The target was the bacterial transcriptional activator domain-containing protein.

Target sequence: MDRVDSFLRSQKNNPAVYIQYILANRLEDESGAIMEQLMSKYKRVTVQATYKAAYGLYRKDMAAVQEAVPHIRYSDYRAYYETVLLLEDGKAAQAREHLESIRKQWMRLALLAEIELKAGNSETAIKHAREAVDASRGIQRYVLHKEYERTLPQAVEA

Starting antibody Fv (heavy chain H: and light chain L:, each numbered sequentially): VH: QVQLVQSGAEVKKPGSSVKVSCKASGGDLDDYRISWVRQAPGQGLEYLGYIVPFLSSENYNEKFKGRVTITADKSTSTAYMELSSLRSEDTAVYYCARDLRGKSRGGGAFDVWGQGTMVTVSS VL: DVVMTQSPLSLPVTLGQPASISCRSSQSLVDIRRDTSLNWFQQRPGQSPRRLIYKASNRASGVPDRFSGSGSGTDFTLKISRVEAEDVGVYYCMQSLETPYTFGQGTKLEIK

All structures and binding effects described here were computed, reflecting a model's judgement of each interface rather than a measurement.

The first design changed H:leucine 55 to tyrosine in CDR-H2 and H:glycine 102 to phenylalanine in CDR-H3, and predicted binding was improved. H:Leu55 had rested against target Leu109 and Leu112, whereas the tyrosine lay against Gln105, Arg108 and Leu109. H:Gly102 had only grazed target Ser101, while the phenylalanine packed against Arg103. Elsewhere, L:Glu98 lost a hydrogen bond to target Gln94. Aromatic rings suit the flat faces of arginines, which may have helped, but this comparison could not divide the credit. The design became the template, the base for further substitutions.

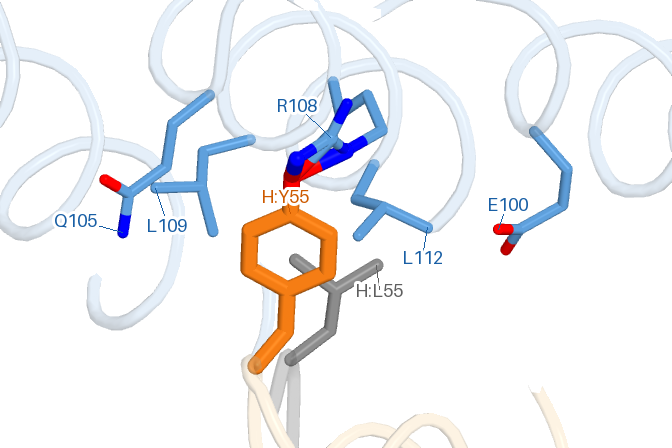
H:leucine 55 to tyrosine, with the old side chain gray, the new one orange, and target Gln105, Arg108, Leu109 and Leu112 blue. In every panel, a dashed line is a polar contact in that particular model; some don't hold up in repeat predictions, and the text doesn't count them.

The second design combined H:tyrosine 55 to leucine with L:tyrosine 101 to tryptophan in CDR-L3, and was expected to be a much weaker binder. The leucine met target Glu100 and Arg108, leaving Gln105 and Leu109. The tryptophan still packed against target Glu97 but lacked the tyrosine's hydrogen bond to it. New polar contacts elsewhere, including one from H:Tyr50 to that glutamate, evidently did not compensate. Either substitution could have been responsible, and neither was kept.

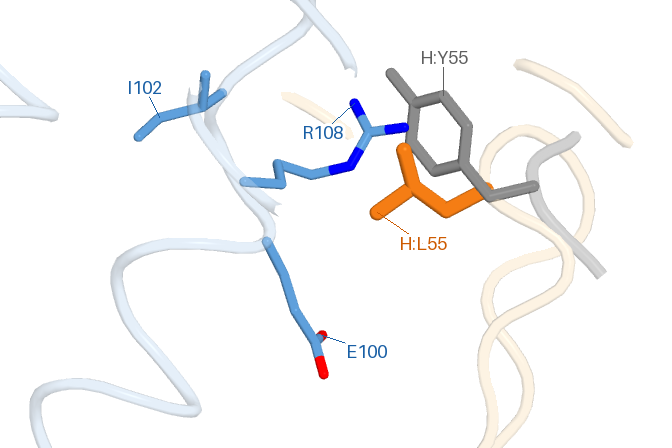
H:tyrosine 55 to leucine near target Glu100, Ile102 and Arg108, with the old binder overlaid on the new pose.

Changing H:phenylalanine 102 to leucine left predicted binding essentially unchanged. The leucine gave up the packing against target Arg103 and only brushed Glu100 and Ser101, suggesting that the ring's contact contributed little. The template retained H:Phe102.

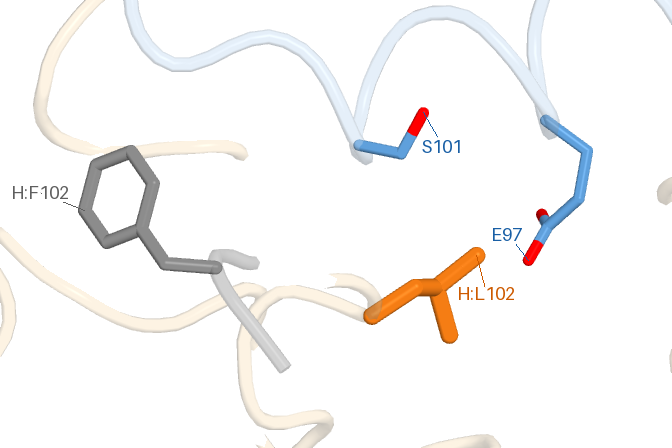
H:phenylalanine 102 to leucine near target Glu97 and Ser101, with the old binder overlaid on the new pose.

With L:arginine 33 to tyrosine in CDR-L1 and L:threonine 99 to valine in CDR-L3, predicted binding was greatly reduced. L:Arg33 had formed a salt bridge with target Glu82 and packed against Tyr74, Glu82 and His98, despite the nearby positive charge of Arg78. L:Thr99 had made only glancing contact with target Ala93 and Glu97. The variant could not be placed reliably on the target and was dropped.

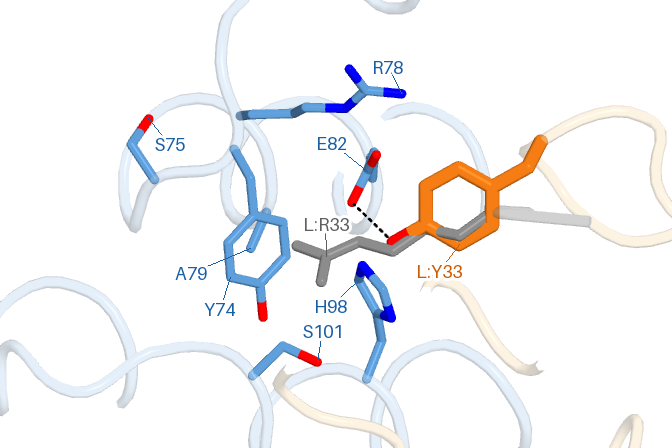
L:arginine 33 to tyrosine among target Tyr74, Arg78, Glu82 and His98.

The fifth design carried L:arginine 33 to tyrosine alone and was expected to be a far weaker binder. Again no dependable binding arrangement emerged, so this substitution was damaging enough by itself. A neutral tyrosine cannot replace the charge pairing with target Glu82, which was the likely cause. The template kept its arginine.

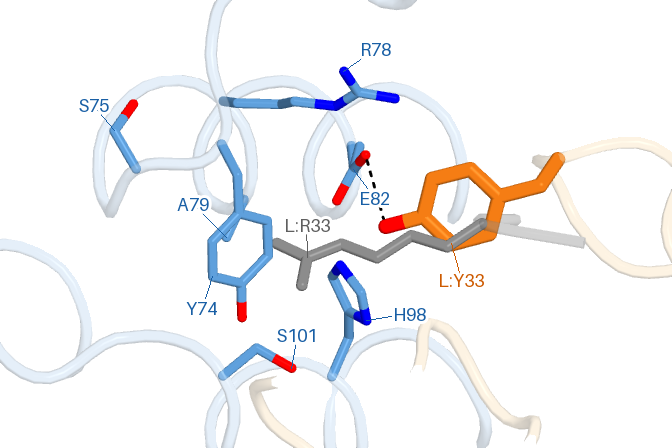
L:arginine 33 to tyrosine, with target Tyr74, Ser75, Ala79 and Glu82.

Pairing H:valine 52 to phenylalanine in CDR-H2 with L:arginine 33 to tyrosine sharply reduced predicted binding. H:Val52 had scarcely reached target Glu100, and the variant's placement was too uncertain to show whether a ring reached further. Because the light-chain substitution alone had caused a large loss, the effect of H:Phe52 remained unknown. Both were discarded.

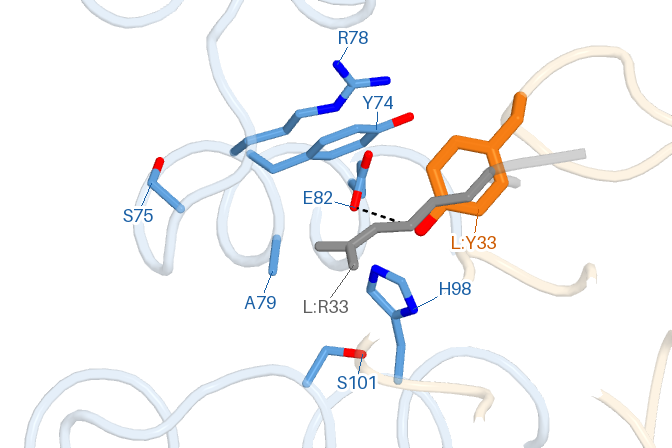
L:arginine 33 to tyrosine beside target Tyr74, Glu82, His98 and Ser101.

The seventh design joined H:phenylalanine 102 to tyrosine with L:arginine 33 to tyrosine, and predicted binding was greatly reduced. The old residues had engaged target Arg103 and the Glu82 patch, respectively, but the new contacts could not be assigned with confidence. The added hydroxyl at H:102 did not rescue a design lacking L:Arg33, and the template stood.

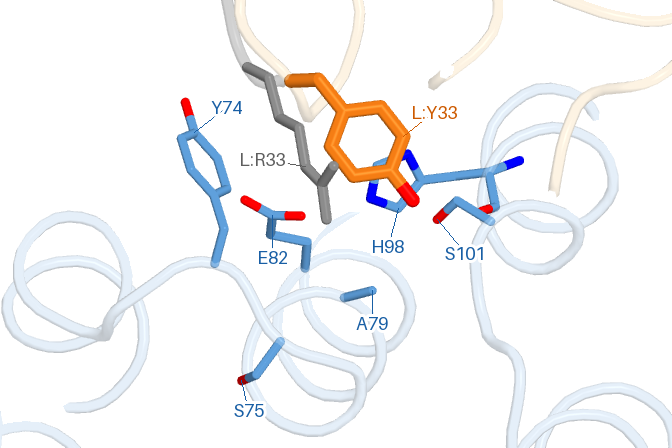
L:arginine 33 to tyrosine near target Tyr74, Glu82 and His98, with the variant overlaid on the earlier pose.

Changing L:leucine 97 to serine in CDR-L3 gave a design expected to be a weaker binder. The leucine had packed against target Gln94, whereas the serine only skimmed Gln94 and Glu97. The small polar side chain probably covered too little of this helix, and the leucine stayed.

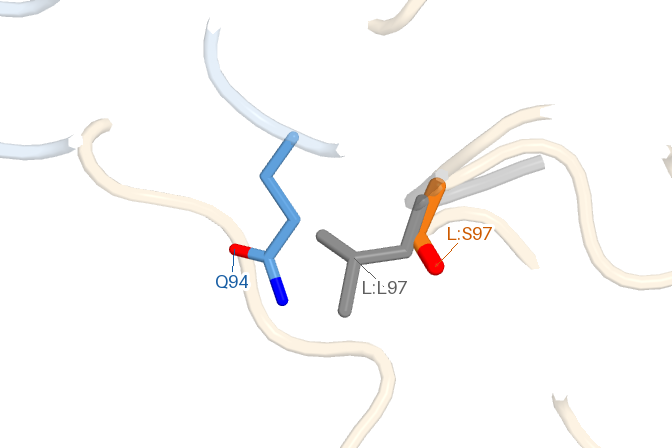
L:leucine 97 to serine beside target Gln94.

The ninth design changed L:arginine 34 to glycine in CDR-L1, and predicted binding was improved. Neither residue touched the target consistently, so contacts did not explain the gain. Glycine may have let the loop bearing L:Ile32 and L:Arg33 settle more comfortably. This design became the template.

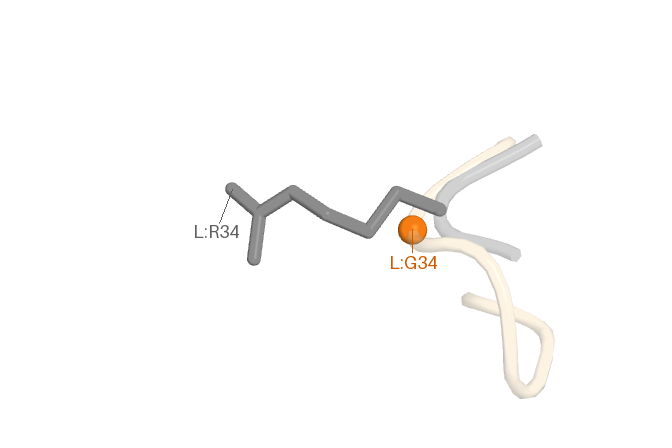
L:arginine 34 to glycine, with no target residue near enough to draw.

Substituting H:tyrosine 50 to aspartate in CDR-H2 together with L:tyrosine 101 to leucine strongly reduced predicted binding. H:Tyr50 had hydrogen-bonded to target Glu100, while the aspartate put a negative charge near Glu97. L:Leu101 still packed against target Glu97 but could not hydrogen-bond to it. Repulsion and the lost hydroxyls plausibly outweighed gains elsewhere, which included a backbone hydrogen bond between L:Thr99 and target Ala93. The two effects were not separated, and neither substitution was kept.

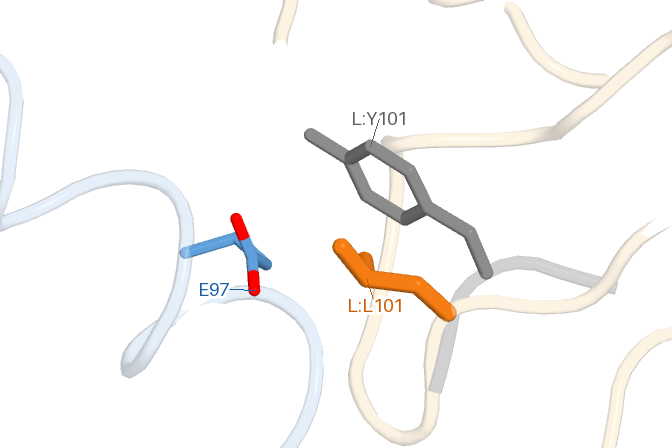
L:tyrosine 101 to leucine beside target Glu97.

The eleventh design changed H:tyrosine 55 to leucine alone and was expected to be a weaker binder. In this template the tyrosine lay against target Arg108, and the leucine shifted to Leu109 and Leu112. The ring's contact with the arginine appeared more useful here than the aliphatic packing, and H:Tyr55 remained.

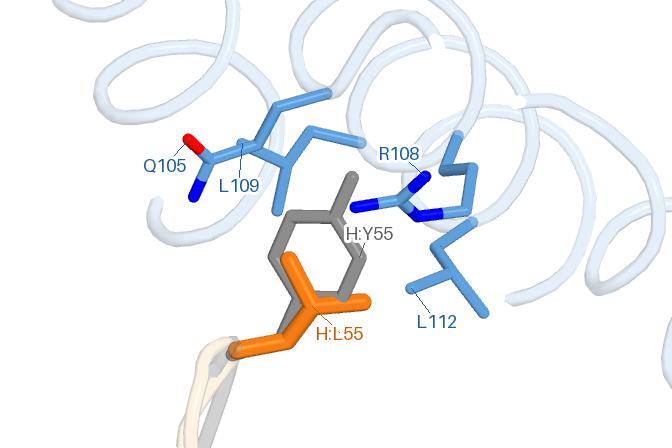
H:tyrosine 55 to leucine near target Arg108, Leu109 and Leu112, with the old binder overlaid on the new pose.

With H:aspartate 99 to isoleucine in CDR-H3, predicted binding was improved. Neither side chain held a persistent target contact, although H:Arg33 gained packing against target Glu100. In the starting design the aspartate had sat near target Glu97, so removing a negative charge beside this acidic surface may have helped indirectly. H:Ile99 was carried into the template.

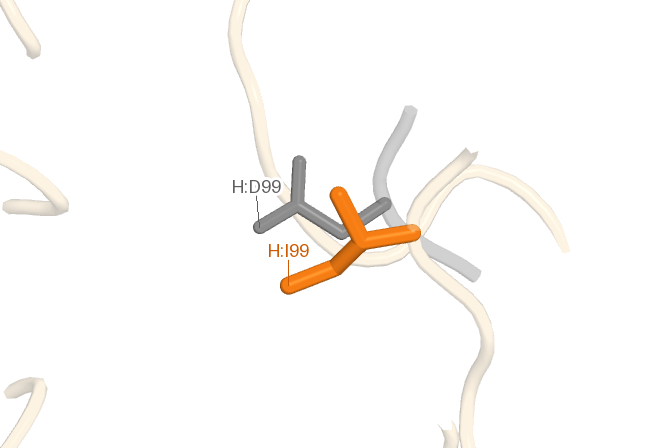
H:aspartate 99 to isoleucine, with no target residue near enough to draw.

On this template, H:tyrosine 55 to leucine left predicted binding about the same. The tyrosine had hydrogen-bonded to the backbone of target Arg103 and packed against Gln105 and Arg108, while the leucine met Glu100 and Arg108. H:Tyr50 lost a hydrogen bond to target Arg96, but target Glu100 gained a salt bridge from H:Arg33 and a hydrogen bond to its backbone from H:Arg101. Such trades may explain why a previously costly substitution was now tolerated. The tyrosine was retained.

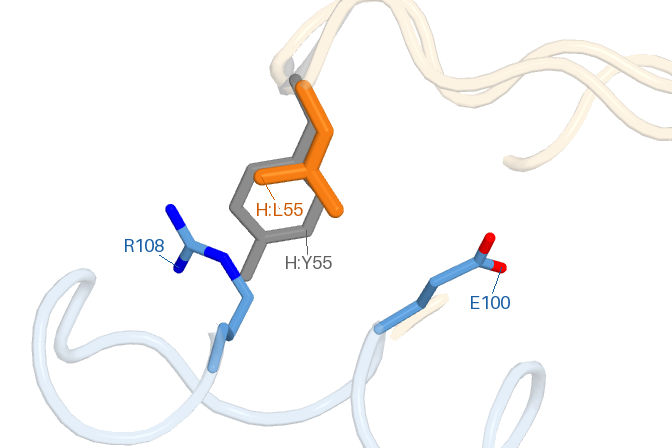
H:tyrosine 55 to leucine near target Glu100 and Arg108, with the old binder overlaid on the new pose.

The fourteenth design changed L:glutamate 98 to histidine in CDR-L3 and was expected to be a much weaker binder. The glutamate had packed against target Ala93 and Gln94, but the histidine hardly reached Gln94. H:Tyr50 also lost its hydrogen bonds to target Arg96 and Glu100, though H:Arg33 gained a salt bridge to the latter. The disturbance thus seemed to spread across both chains, and the substitution was dropped.

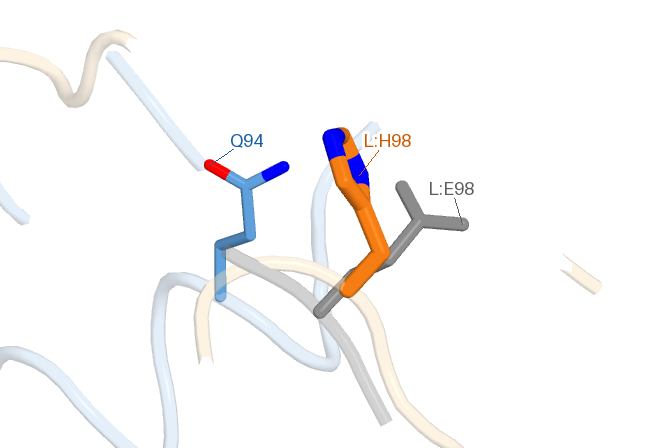
L:glutamate 98 to histidine near target Gln94, with the old binder overlaid on the new pose.

Changing H:tyrosine 55 to valine made no appreciable difference to predicted binding. The valine kept contact with target Arg108 but lost Gln105 and the bond to the Arg103 backbone. New polar contacts to target Glu100 from H:Arg33, H:Ser57 and H:Arg101 may have offset these and other losses. The template stayed as it was.

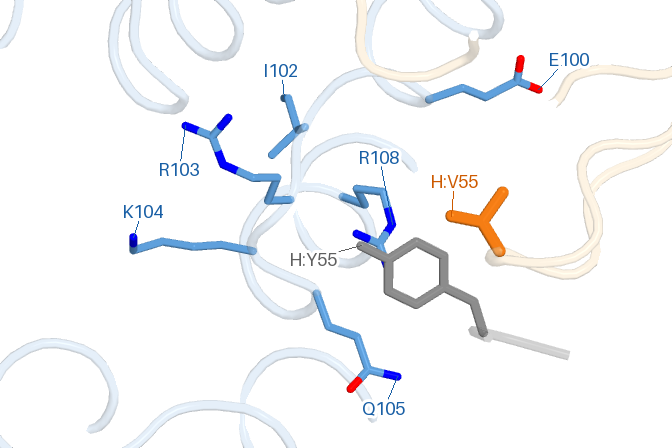
H:tyrosine 55 to valine among target Glu100, Arg103, Gln105 and Arg108.

The sixteenth design combined H:serine 57 to arginine in CDR-H2 with L:leucine 97 to serine, and predicted binding was greatly reduced. H:Ser57 had hydrogen-bonded to target Arg108 and L:Leu97 had covered target Gln94, but the variant yielded no trustworthy complex. L:Ser97 had already been unfavorable on an earlier template, and an arginine facing target Arg108 may have added repulsion. Neither was adopted.

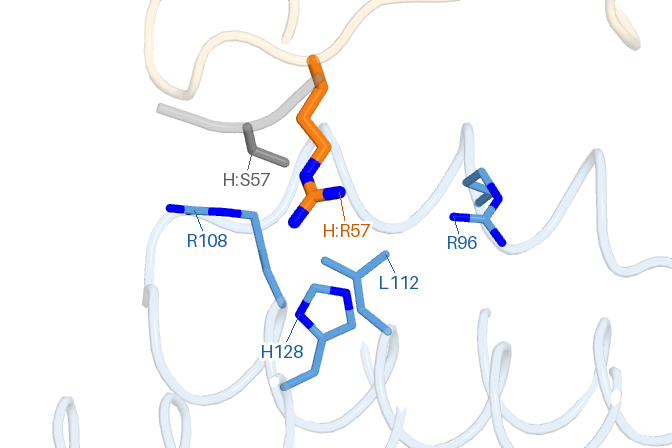
H:serine 57 to arginine near target Arg96, Arg108, Leu112 and His128.

The best design overall was the twelfth, which carried H:Tyr55, H:Ile99, H:Phe102 and L:Gly34 and was expected to be a much stronger binder than the start, with a confidently modelled interface.

Final sequence: VH: QVQLVQSGAEVKKPGSSVKVSCKASGGDLDDYRISWVRQAPGQGLEYLGYIVPFYSSENYNEKFKGRVTITADKSTSTAYMELSSLRSEDTAVYYCARILRFKSRGGGAFDVWGQGTMVTVSS VL: DVVMTQSPLSLPVTLGQPASISCRSSQSLVDIRGDTSLNWFQQRPGQSPRRLIYKASNRASGVPDRFSGSGSGTDFTLKISRVEAEDVGVYYCMQSLETPYTFGQGTKLEIK

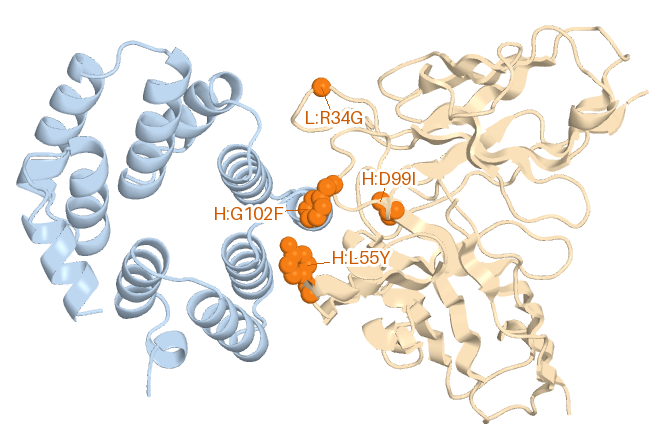
The final complex, with the target pale blue, the binder pale orange and side chains differing from the start as orange spheres.

The predictions favored a binder that met the target's glutamates with positive charges and hydrogen-bond donors. The clearest case was L:Arg33 against target Glu82. H:Arg33 and L:Tyr101 engaged target Glu97, and H:Tyr50 bonded to target Arg96 and Glu100, although none of these three was varied alone. Around target Gln94, the predictions preferred the packing of L:Leu97 and L:Glu98 over serine and histidine, respectively. Away from direct contact, they favored glycine over arginine at L:34 and isoleucine over aspartate at H:99.

Tyrosine at H:55, against target Arg108, was the safest choice, though leucine and valine were tolerated once H:Ile99 was present, and H:102 accepted either phenylalanine or leucine. Tyrosine at L:33 was the plainest thing to avoid. On the weaker evidence of paired substitutions, the predictions also discouraged an acid at H:50, an arginine at H:57 and loss of the L:Tyr101 hydroxyl.